# Mutating a minibinder against a Fundidesulfovibrio phosphoesterase

The target is a phosphoesterase from Fundidesulfovibrio.

Target sequence: MRLAVISDTHLEAPSDWFRRWFDSHLRDADALIHCGDITGPAMLEFLETSHPNFHAVAGNCCDWRVAQELPAMLRLNLAGRTVGVTHGWGERTTLPARLPEAFGPGFDLILFGHLHRQMELRFGDTLVVNPGCLCAETPRMAYVDLGEEGVAVRFVR

Starting minibinder: SNKSVAENLVLLRKVADTVTSQESFERQIKPVGLNPGQLEEFGIVVALKDKKRKEQQIEIFIDVLKESKGMTQDQFGTEFMRRMAEKFLGPNQ

All structures and outcomes described here are computed, and none has been measured.

## G77M

The binder mutation G77M ranks higher than the starting design and becomes the current lead. Glycine, in helix 5, only grazes target W89, whereas methionine packs against it. Covering the aromatic ring with a flexible nonpolar chain plausibly outweighs the loss of a hydrogen bond from binder D74 to target T94.

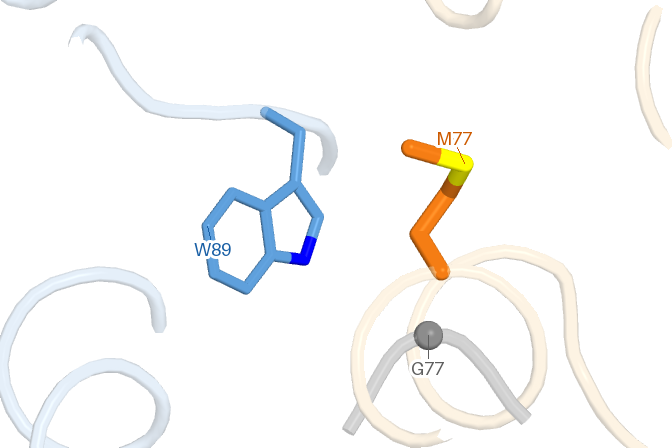
G77M beside target W89, with the old side chain in gray, the new one in orange and target residues in blue. Each close-up shows one of several predicted models, with close polar atoms joined by dashes; the text counts only contacts that most of the models share.

## A47V

A47V ranks lower than the current lead and is dropped. The alanine, in helix 3, rests against target A67, but valine finds no stable partner, and binder K49 loses its backbone hydrogen bond with target Q68. The branched side chain seems not to fit in this version of the binder.

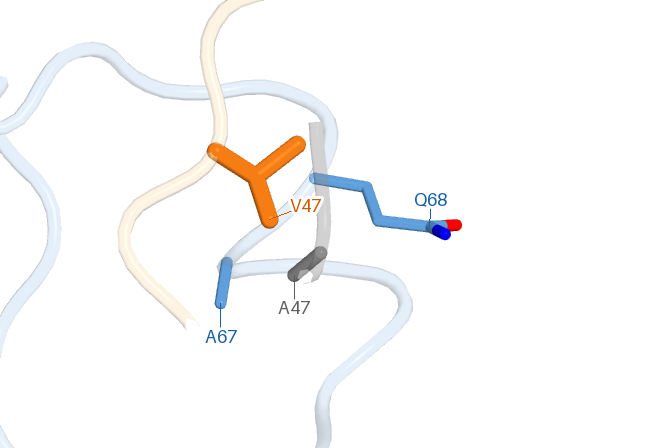
A47V near target A67 and Q68, with the old binder laid onto the new pose.

## R82M

Computed binding goes down with R82M, so arginine stays. Methionine keeps this helix 5 position against target A102 and also reaches target E101, so lost packing is not the explanation. Possibly a positive charge is more useful near the acidic E101.

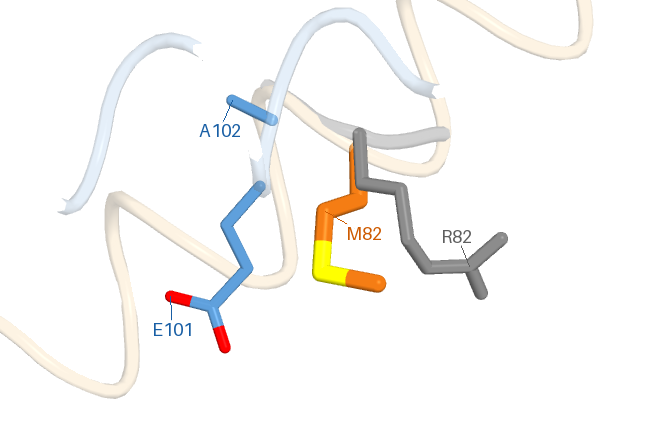
R82M with target E101 and A102.

## Q22K/A47V

The Q22K/A47V mutant ranks worse and is set aside. Binder position 22, in helix 2, has no lasting contact before or after, and V47 again leaves target A67. Binder V46 now meets target A72, but binder E40 parts from target N60, and the salt bridge from binder K49 to target E69 breaks.

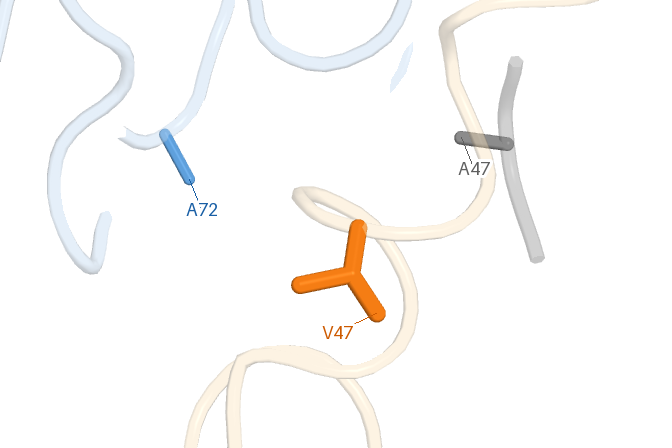
A47V and target A72, with the old binder superimposed on the new pose.

## R82D/L89V

R82D/L89V ranks far lower and is rejected. The mutant cannot be placed reliably on the target. In the current lead, binder R82 lies against target A102, while the loop residue L89 nestles among target M73, L74, R75 and F103 and makes a backbone hydrogen bond to R75. Shortening the leucine or bringing a negative charge near target E101 could each be responsible.

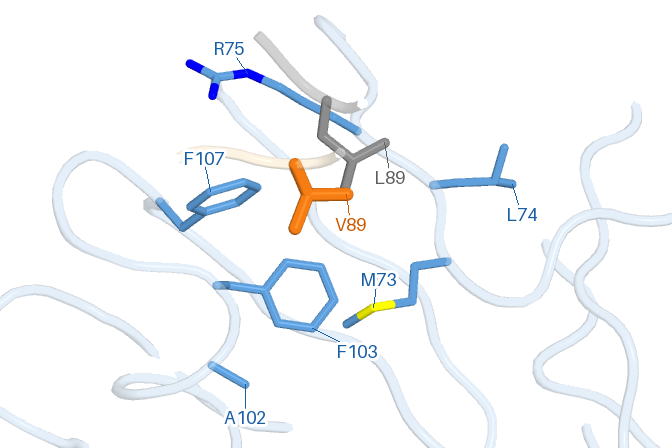
L89V with target residues including M73, L74, R75 and F103.

## E40Q

E40Q leaves the ranking about where it was, and the current lead stands. In helix 3, glutamate leans on target N60, whereas glutamine hydrogen bonds to the backbone of target G59. The exchange appears even, suggesting that the charge is dispensable.

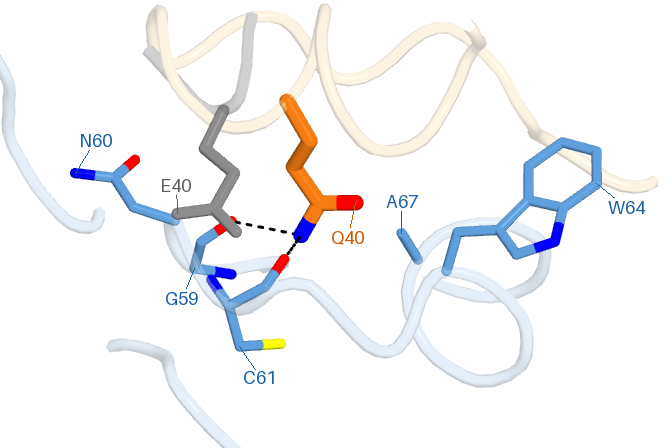
E40Q with target G59, N60 and their neighbors.

## Q22K/L48T

Q22K/L48T is predicted to be helpful, and both mutations are carried forward. Binder K22 now lies against target W64, where the long hydrocarbon stem of lysine suits an aromatic surface. In a binder loop, L48 brushes target A67, Q68 and L70, while T48 brushes only Q68, and binder K49 gives up its backbone hydrogen bond to that residue. Lysine made no such contact when paired with A47V, so the smaller T48 may let the binder settle differently, though neither mutation can be credited alone.

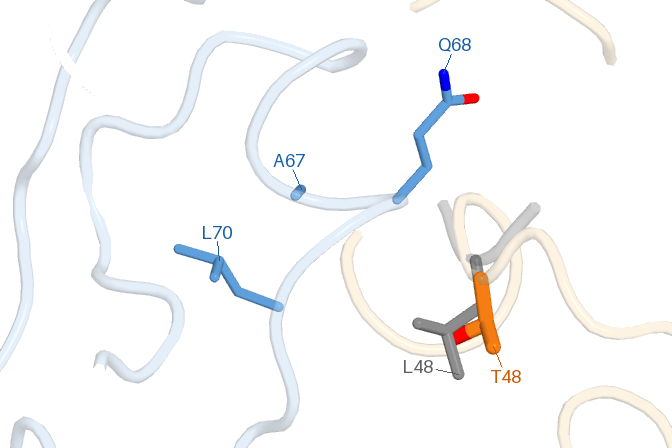
L48T with target A67, Q68 and L70.

## L9A/A47V

With L9A/A47V, computed binding goes up, making this mutant the current lead. Binder position 9, in helix 1, has no steady contact in either form. Binder A47 by now rests on target W64, and valine keeps that contact while adding target A67. Binder M77 also gains target G90. Valine's earlier failures may therefore reflect different surroundings, although L9A could contribute here.

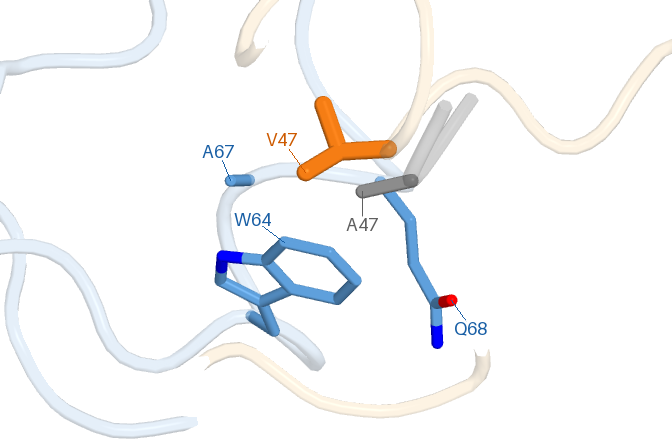
A47V with target W64, A67 and Q68.

## L89P

L89P is predicted to be very harmful, and leucine is retained. Its packing against target M73, L74, R75 and F103 gives way to a complex that cannot be modelled with confidence. Proline lacks leucine's reach and constrains the backbone, and either property could undo this anchor.

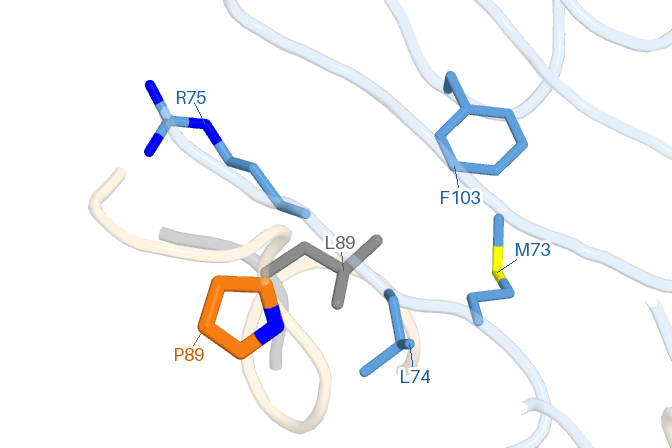
L89P laid onto the earlier design's pose, with target M73, L74, R75 and F103.

## N8Q/E41M

The N8Q/E41M mutant ranks better and takes over as the current lead. Binder position 8, in helix 1, stays out of the interface. In helix 3, E41 has no stable partner, but M41 packs against target W89. Replacing a charge with a nonpolar chain beside this ring is the likelier cause, though it is not tested separately.

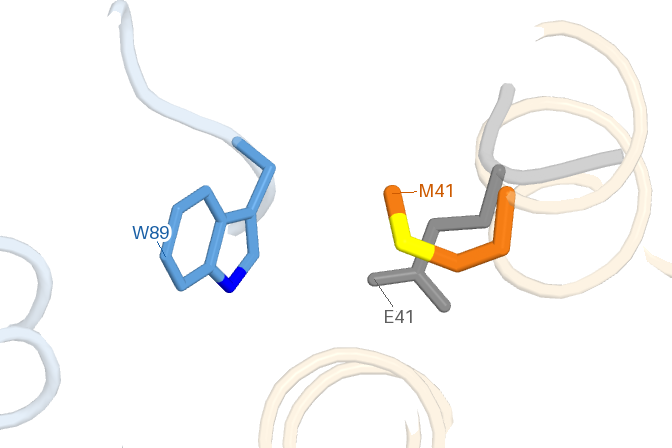
E41M beside target W89.

## K49T/G90S

K49T/G90S ranks about level with the current lead and is not adopted. Both mutations lie in binder loops. T49 trades the salt bridge with target E69 for packing on target Q68, S90 loses a glancing contact with target R75, and binder E40 slips off target W89. The salt bridge thus appears replaceable.

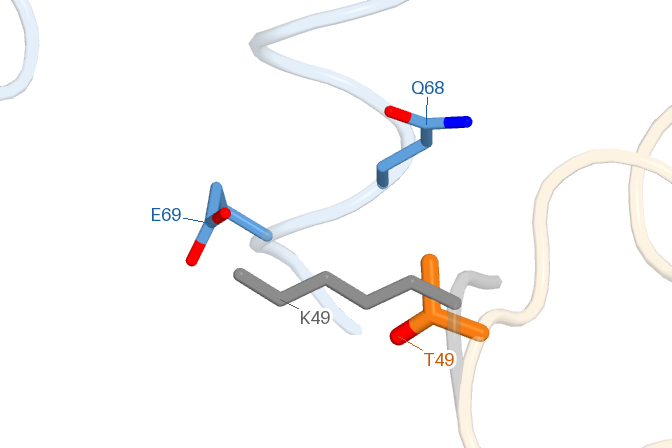
K49T with target Q68 and E69.

## S21I/M81I

Computed binding goes down sharply with S21I/M81I, which is discarded. Binder loop position 21 only skims target W64 either way. In helix 5, I81 keeps methionine's contacts with target M73 and W89 and adds A102, while binder M84 replaces A85 against target M73. These contacts do not explain so large a drop. A branched residue may shift the helix, but S21I cannot be excluded.

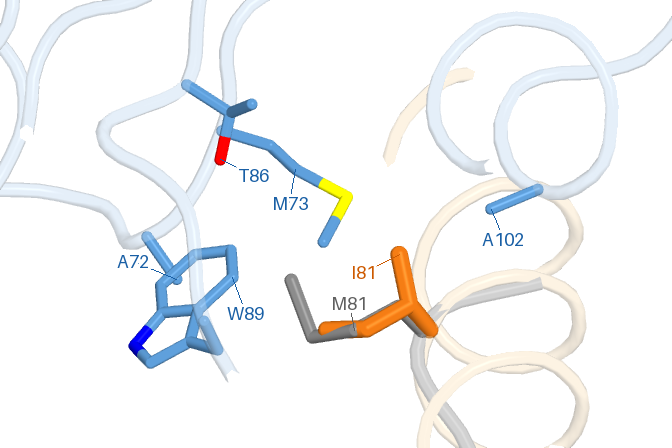
M81I with target residues including M73, W89 and A102.

## E40D/L89A

E40D/L89A ranks lower, so neither mutation is kept. Binder E40 hydrogen bonds to target N60 and lies against target W89, and the shorter aspartate holds neither. Binder A89 merely grazes target R75, leaving M73, L74 and F103 behind. Both mutations sacrifice reach, and the other results at position 89 point toward the missing leucine.

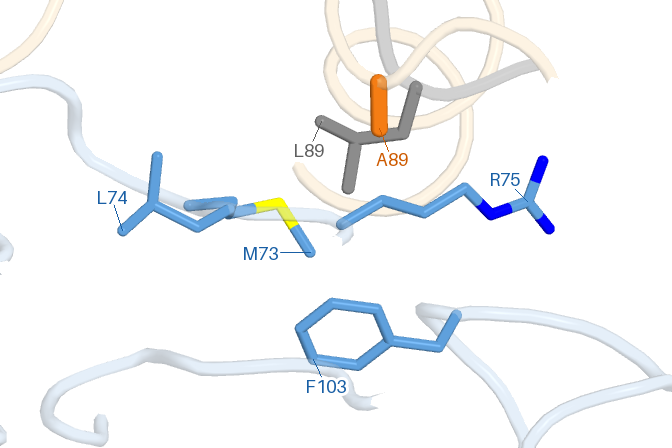
L89A with target M73, L74, R75 and F103.

## K22H/M77G

K22H/M77G is predicted to be harmless but no improvement, and the current lead remains. Binder H22 keeps target W64 and adds C62, while G77 gives up close packing on target W89 and G90. Binder E40 gains a hydrogen bond to the backbone of target G90. Methionine at 77 helped earlier, so these gains may offset its removal, or binder M41 may now cover enough of the ring.

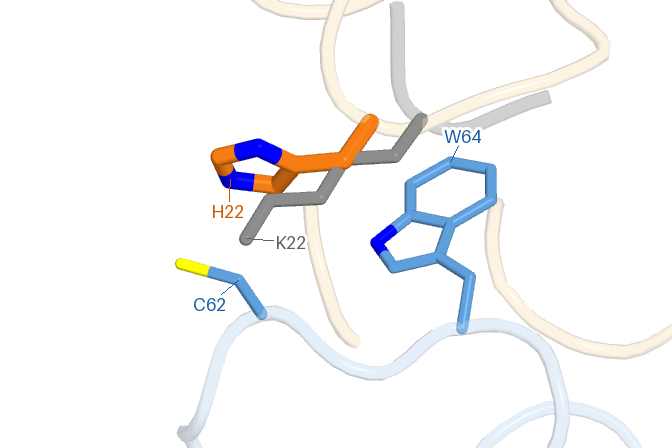
K22H with target C62 and W64.

## A16L

The ranking hardly moves with A16L, and alanine stays. Neither side chain at this helix 1 position engages the target, so the extra nonpolar bulk presumably has nothing there to cover.

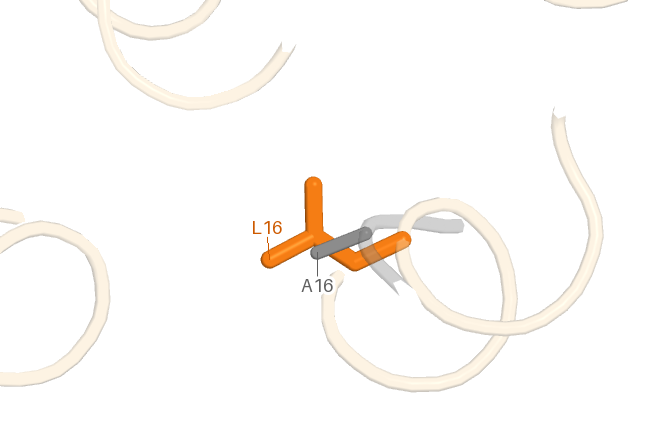
A16L, with no target residue near enough to draw.

## K22Q/L39T

K22Q/L39T ranks much like the current lead and is not carried forward. Binder Q22 hydrogen bonds to target W64 in place of lysine's packing, apparently a fair substitute. Position 39, in helix 3, has no steady contact either way, and binder E40 loses its packing on target W89.

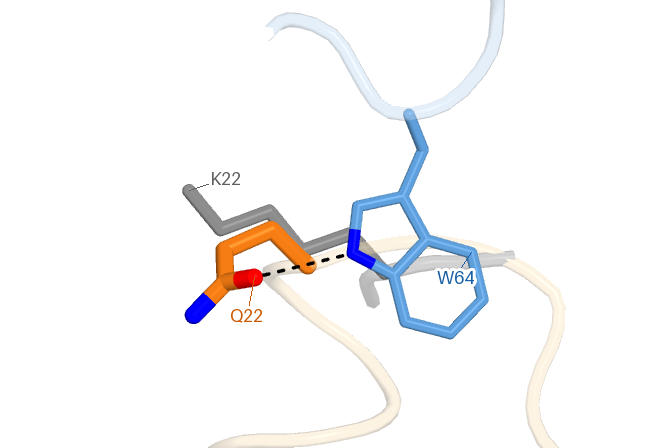
K22Q beside target W64.

## E40N/D74N

Computed binding is essentially unchanged by E40N/D74N, so the current lead holds. Binder N40 only skims target N60 and W89. In helix 5, N74 preserves aspartate's packing on target E91 and R98 and its hydrogen bond to the E91 backbone, suggesting that shape and polarity suffice. Binder K22 gains a hydrogen bond to the backbone of target C62 and binder V47 reaches target Q68, perhaps compensating for the looser position 40.

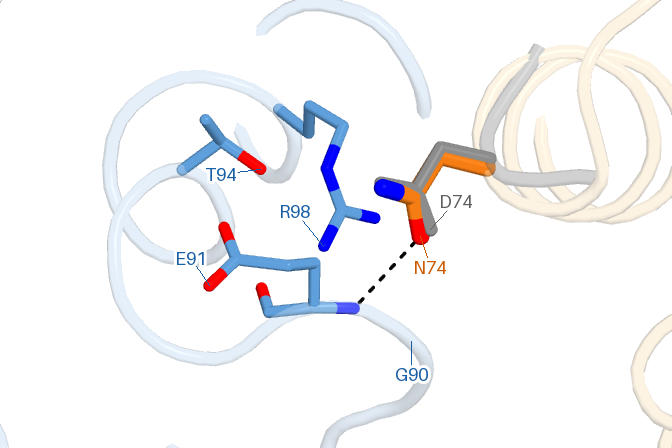
D74N with target G90, E91, T94 and R98.

## F25N

F25N ranks worse, and phenylalanine is kept. Asparagine still meets target W64 from helix 2, but binder V19 and V46 both lose that residue, and binder E40 leaves target W89. The phenyl ring probably organizes a nonpolar cluster that a small polar side chain cannot support.

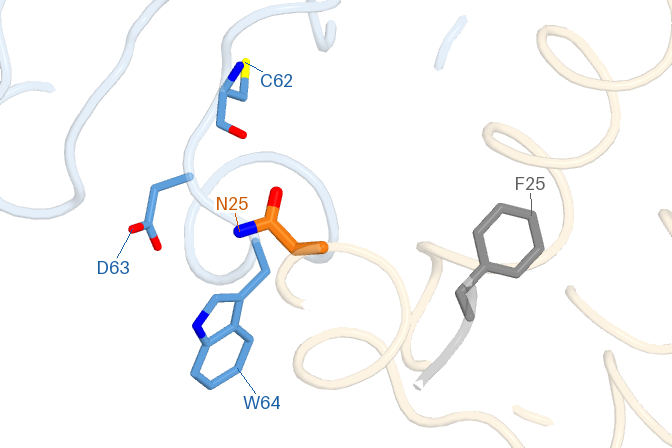
F25N with target C62, D63 and W64, the old binder laid onto the new pose.

## N8Q/L9A/Q22K/E41M/A47V/L48T/G77M

The best design carries these seven mutations. It ranks far higher than the start, and its interface is predicted with confidence.

Final sequence: SNKSVAEQAVLLRKVADTVTSKESFERQIKPVGLNPGQLEMFGIVVVTKDKKRKEQQIEIFIDVLKESKGMTQDQFMTEFMRRMAEKFLGPNQ

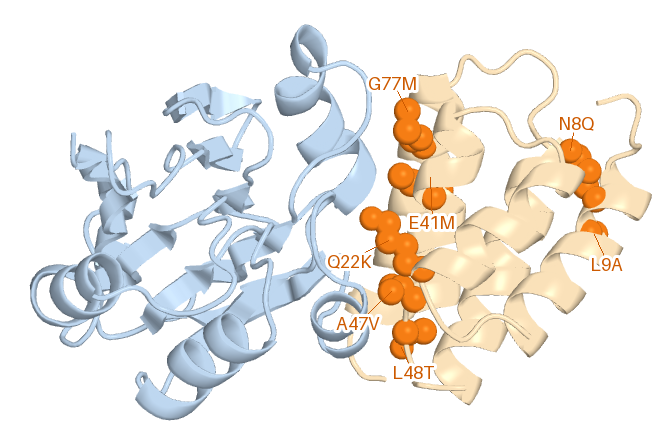
The final complex, with the target in pale blue, the binder in pale orange and side chains that differ from the start as orange spheres.

The predictions favor nonpolar cover over three areas of the target. Target W64 is surrounded by binder V19, K22, F25, V46 and V47, with phenylalanine preferred to asparagine at 25 and valine at 47 accepted only alongside L48T and L9A. Target W89 takes flexible methionines from binder positions 41, 77 and 81. The patch of target M73, L74, R75 and F103 calls for leucine at binder position 89, with binder M81 and A85 also covering M73.

The polar contacts are more forgiving in the models. Binder position 22 tolerates histidine or glutamine, 40 and 74 tolerate amides, and 49 tolerates threonine, mostly in paired mutants, while 82 does better with arginine than with methionine. The changes to avoid are a shorter residue or proline at 89, a small polar residue at 25 and, less certainly because each came with another mutation, an acid at 82 or isoleucine at 81.